The target was a NitT/TauT family transport system substrate-binding protein from Hyphomicrobiales.

Target sequence: MLDRRTFTKLAALVPLAVQASGARAEAPARLTIAQPSEGFLYLPIYAARGLGYVQDEGLDVEVTIFGKGAAAALTSVIGGESDIYVGLPAVPLQAWAKGQKTQLFAALLKQCGSDIVLSAEAARRTRLSERRTPAEKAEALRGLKIAVAGAGSITDLVVRHVAIHGGLDPDRDLTIIPIGGGGNMIAAFGQGRVDGYCLSAPTSTIGVVKFGGTLLLDFAKGEYPPLRDFLFTALSARPEWLAANRGVAVRLVRALGRAIETMRTRPEAARAAIGPFYPGVEPAVLDAAWTQAMGSLPTSLDMDAGGIVKNIDFLAEVRSARLDVPVAEVFTNAIVNLAAAPSTRHQEPAREAGRKE

Starting binder sequence: MEEEIFTLYKSLGRLRLIRYTVIRDGDEVYVIYEQWVFDPDGNLVSEKSVEYEVNPDFDFDFEFDNFDDEVVRISREDFLRLLRERGVDL

All structures and outcomes reported here were predicted by a structural model and remain untested by experiment.

## Candidate 1: V37I

The mutation V37I enlarged a valine in the binder's third strand that lay against target D171. The variant was expected to bind on par with the template, at this stage the starting design. Isoleucine met the same aspartate, so its extra methyl group apparently added little. The template was retained.

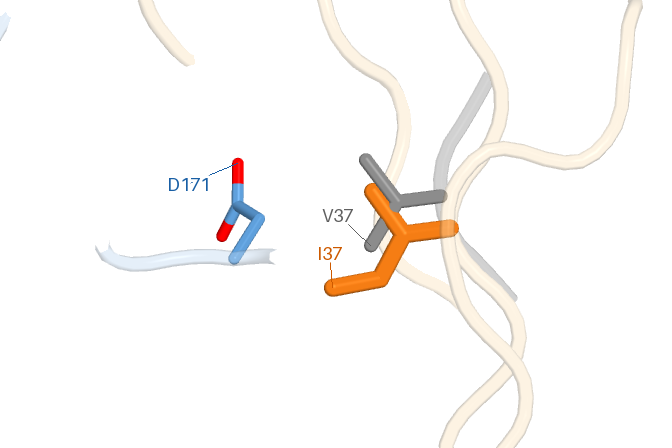
V37I beside target D171, with the old side chain in gray, the new one in orange and the target in blue. In every panel, a dashed line is a polar contact in that particular model; the description keeps to bonds found in a majority of the models.

## Candidate 2: D65E

D65E lengthened an aspartate in the binder's first helix that rested on target A71. The binder bearing it was predicted to stick far less well than the template, and the mutation was discarded. The model found no reliable placement for the variant. Since the charge was conserved, the longer side chain may have fitted poorly.

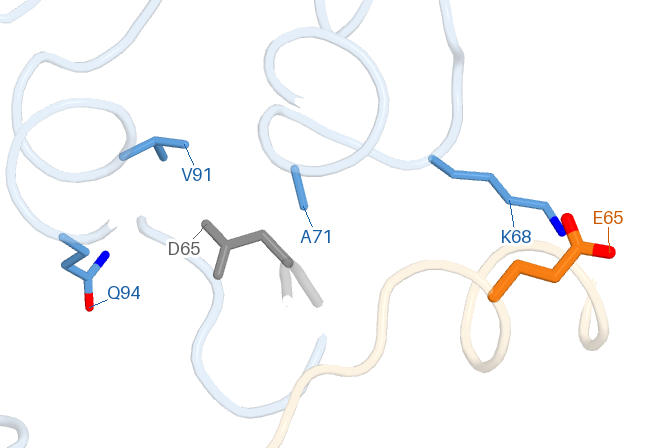
D65E laid onto the template's pose, with target K68, A71, V91 and Q94.

## Candidate 3: R14W

Binder R14, in the second strand, formed salt bridges with target D169 and D171, close to the like-charged target R172. Carrying R14W, the binder was predicted to bind worse than the template, which was kept. The pose shifted, and tryptophan lay against target S320. This new packing probably did not repay the lost charge pairing.

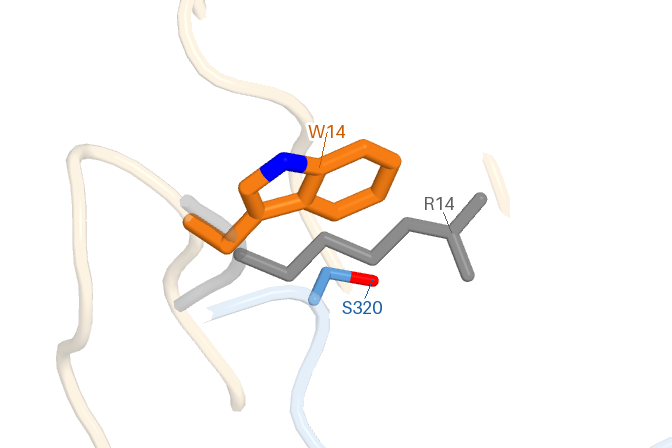
R14W near target S320, with the old binder laid onto the new pose.

## Candidate 4: R14A

R14A reduced the same aspartate-binding arginine to a methyl group. In the model, it seemed highly unfavorable to binding and was dropped. No dependable pose emerged. Alanine offered neither arginine's charge nor tryptophan's packing surface, which may explain why it fared worse than both.

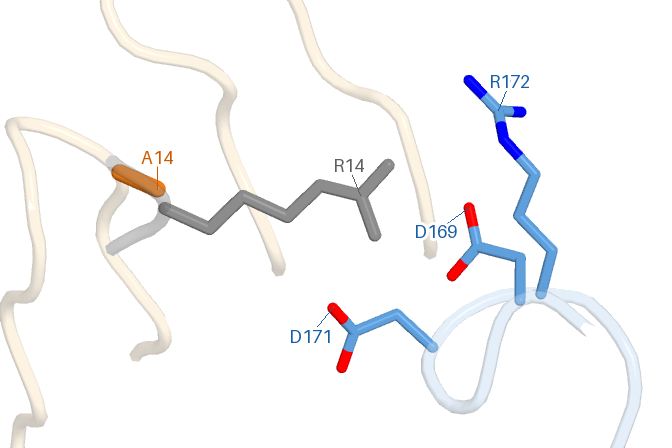
R14A laid onto the template's pose, with target D169, D171 and R172.

## Candidate 5: V50I

V50I altered a valine in the binder's fourth strand that packed against target I177. It made no appreciable difference to predicted binding, and valine stayed. Isoleucine reached target T175 as well as I177, while binder K48 lost its hydrogen bond to the backbone of target R172. Either branched, nonpolar residue appeared to suit this patch.

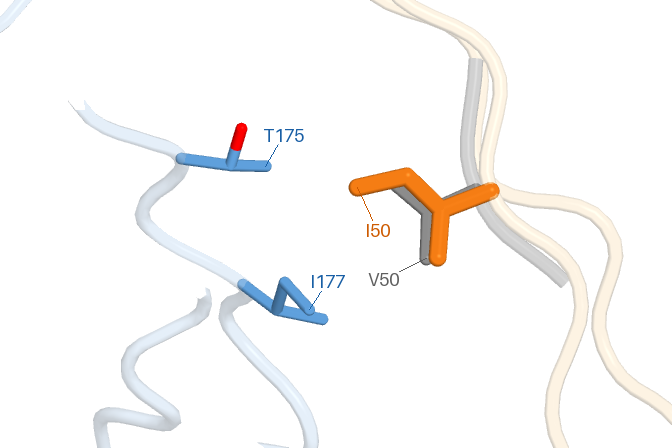
V50I with target T175 and I177.

## Candidate 6: V45Q

V45Q replaced another fourth-strand valine, which leaned on target R172 and hydrogen-bonded to it through the binder's backbone. Modelled engagement of the target waned sharply, and the mutation was rejected. The variant could not be placed with confidence. Valine favors an extended backbone, so flexible, polar glutamine may have compromised both the packing and the hydrogen bond.

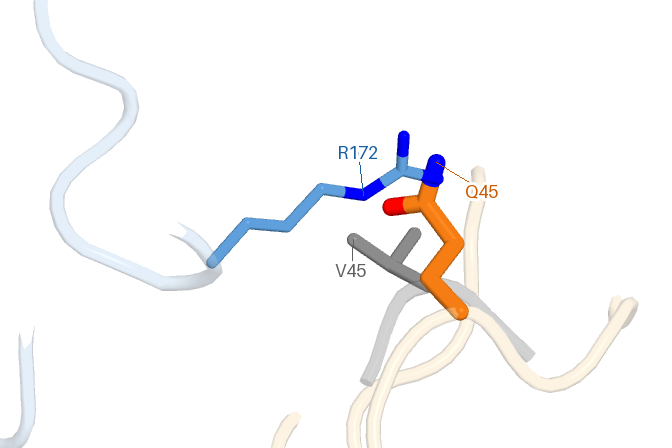
V45Q with target R172.

## Candidate 7: R14H

R14H put histidine in place of the binder arginine that bridged target D169 and D171. The variant was expected to show much weaker binding than the template and was set aside. Histidine only grazed D171, and binder Y9 lost its hydrogen bond to target D156. Short and mostly uncharged at neutral pH, histidine, like tryptophan and alanine, presumably could not satisfy the aspartates.

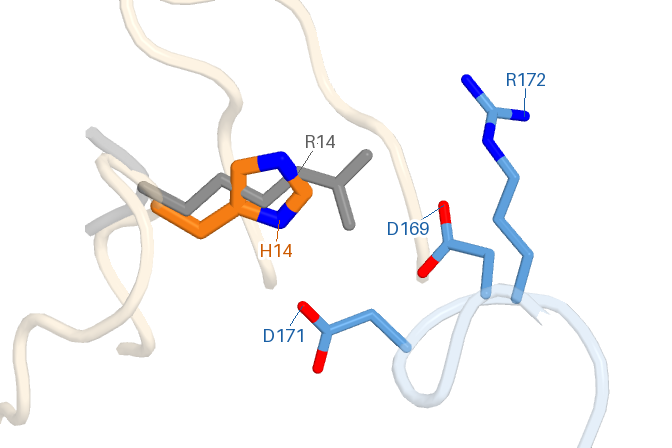
R14H with target D169, D171 and R172.

## Candidate 8: R16G

R16G removed a second-strand side chain that formed a salt bridge with target D171 and lay near the positive target R160. The binder bearing it was predicted to adhere far more poorly, so the template stood. Glycine made no lasting contact, and binder Y9 lost its hold on target A151, G152 and D156. The salt bridge may have outweighed any repulsion from R160, although glycine could also have loosened the strand.

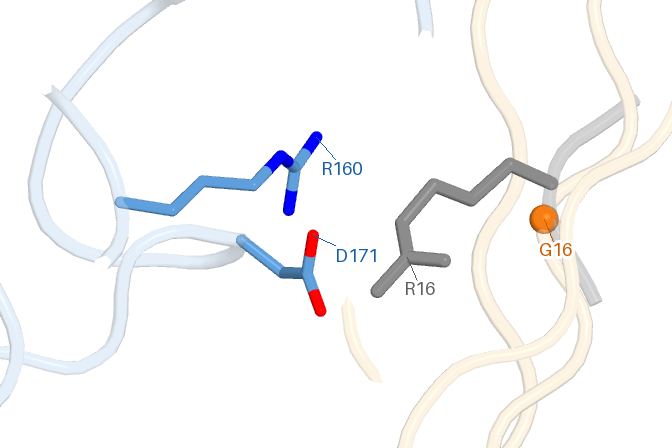
R16G with target R160 and D171.

## Candidate 9: F67T

Binder F67, in a loop, nestled against target L74, I78, Q94, A95 and Q100. Carrying F67T, the binder was computed to bind far worse than the template, and phenylalanine was kept. The variant adopted a different pose, in which threonine merely brushed target K68. A small polar residue probably could not replace the ring's broad hydrophobic surface.

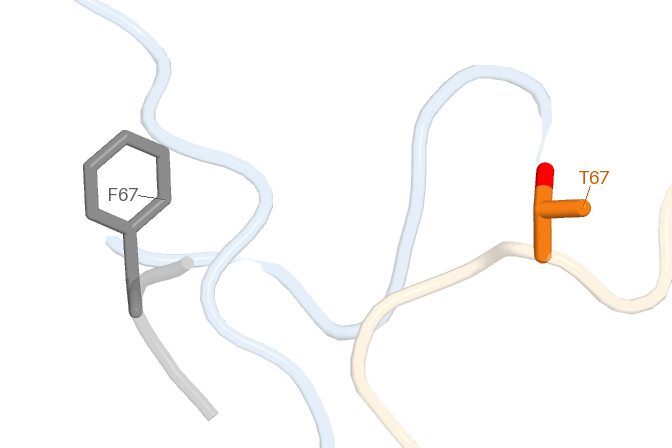
F67T, with the old binder laid onto the new pose and no target residue near enough to be drawn.

## Candidate 10: V37K

V37K introduced a positive charge where the binder's valine touched target D171. It appeared strongly unfavorable to predicted binding and was not adopted. Lysine formed a salt bridge with D171, but binder R14 lost its own bridge to that residue. Lysine may thus have competed with the arginine in a way that neutral valine and isoleucine did not.

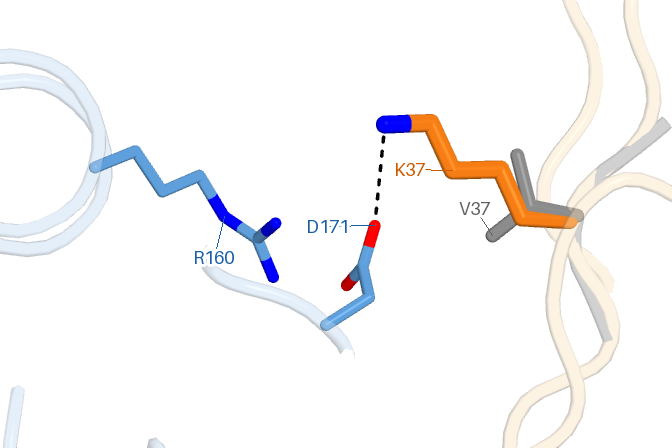
V37K with target R160 and D171, the old binder laid onto the new pose.

## Candidate 11: E53P

E53P replaced a glutamate in the binder's fourth strand that had no persistent contact with the target. It made predicted binding far stronger, and this candidate became the template. Proline packed against target Q191 and R193, and binder D65 gained a hydrogen bond to the backbone of target A70, although binder D69 lost its salt bridge with target K98. The ring likely supplied a compact packing surface and may have stiffened the end of the strand.

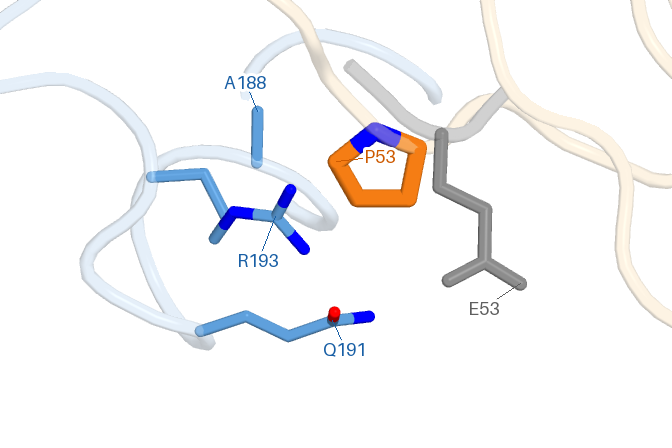
E53P with target A188, Q191 and R193.

## Candidate 12: L12I

In the new template, binder loop residue L12 lay along target E317, V318, R319 and S320, sharing a backbone hydrogen bond with R319. With L12I, modelled engagement persisted essentially unchanged, and leucine was retained. Isoleucine preserved all of these interactions except that with S320, suggesting that the position of the branch mattered little.

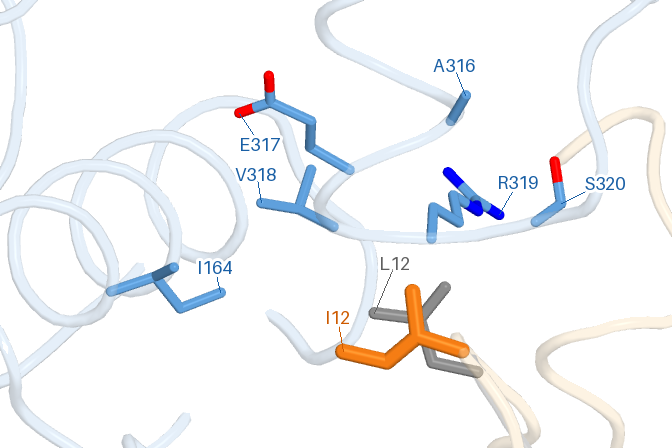
L12I with target I164 and A316 through S320.

## Candidate 13: F58L

F58L changed a binder loop residue that only skimmed target I179 and N184. The variant was expected to bind about as well as the template, which remained in place. Leucine kept a faint contact with N184, so the aromatic ring had probably contributed little.

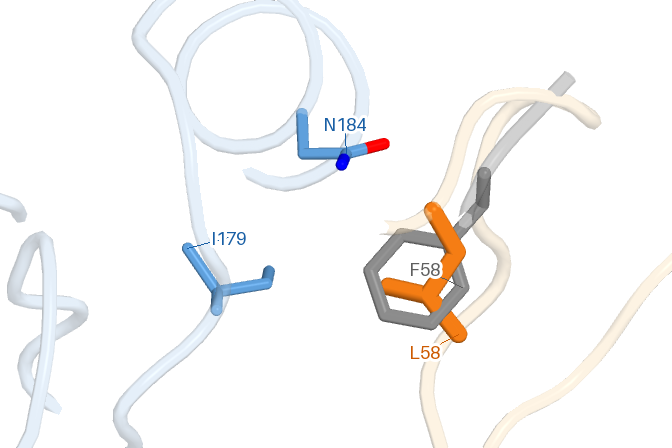
F58L with target I179 and N184.

## Candidate 14: E63D

E63D shortened a glutamate in the binder's first helix that rested against target K68. The binder bearing it was predicted to stick much as the template did, and the mutation was not carried forward. Aspartate made no sustained contact, and binder D65 lost its hydrogen bond to target A70. Neither interaction appeared essential.

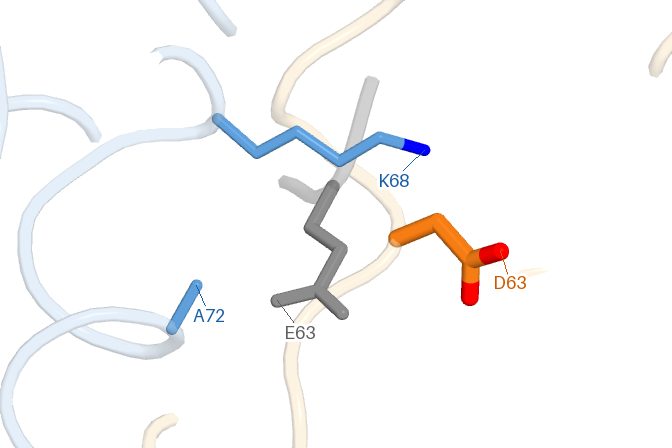
E63D with target K68 and A72.

## Candidate 15: I18M

Binder I18, in the second strand, had no stable contact with the target. Carrying I18M, the binder was predicted to bind better than the template, and the mutation was kept. Methionine reached target A151, probably because its unbranched chain extended farther than isoleucine's. Binder S11 gained a hydrogen bond to the backbone of target R319 and binder Y33 met target I177, while binder Y9 lost its bond to target D156.

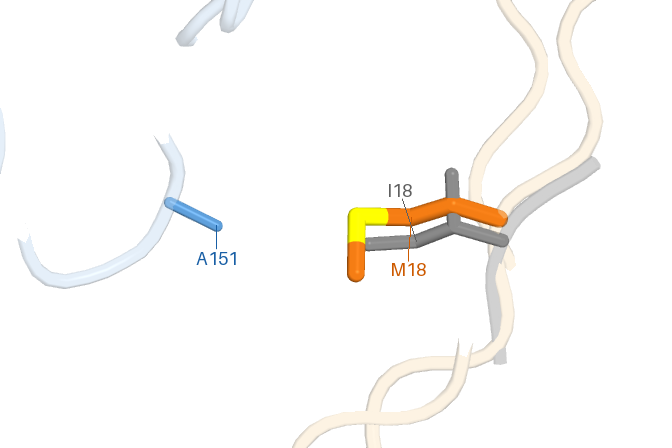
I18M with target A151.

## The resulting design

The best design overall combined E53P and I18M. It had a confidently modelled interface and was predicted to bind far better than the starting design.

Final binder sequence: MEEEIFTLYKSLGRLRLMRYTVIRDGDEVYVIYEQWVFDPDGNLVSEKSVEYPVNPDFDFDFEFDNFDDEVVRISREDFLRLLRERGVDL

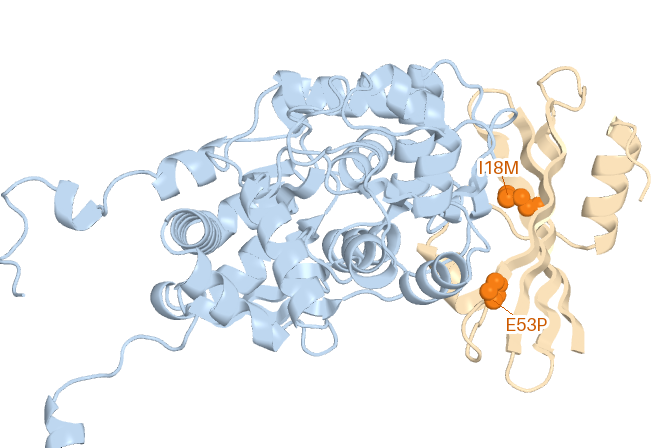
The final complex, with the target in pale blue, the binder in pale orange and the side chains of P53 and M18 as orange spheres.

The predictions favored long, positive side chains at binder positions 14 and 16, with R14 bridging target D169 and D171 and R16 also pairing with D171. Nearby, they favored neutral, branched residues: valine or isoleucine at binder position 37, and valine at 45 against target R172. Binder positions 12 and 50 accepted similar aliphatic residues, facing target V318 and R319, and I177, respectively. Both predicted gains placed nonpolar side chains where steady contact had been lacking: proline at 53 against target A188, Q191 and R193, and methionine at 18 against target A151.

The model also preferred aspartate at binder position 65 and phenylalanine at 67, although their partners were less certain, since in the final complex D65 met target K68 and F67 met target G150, A151 and P178. Binder positions 58 and 63 tolerated the conservative changes tried. The predictions argued against removing either arginine, adding a competing positive charge at 37, lengthening the acid at 65, or making 45 or 67 polar.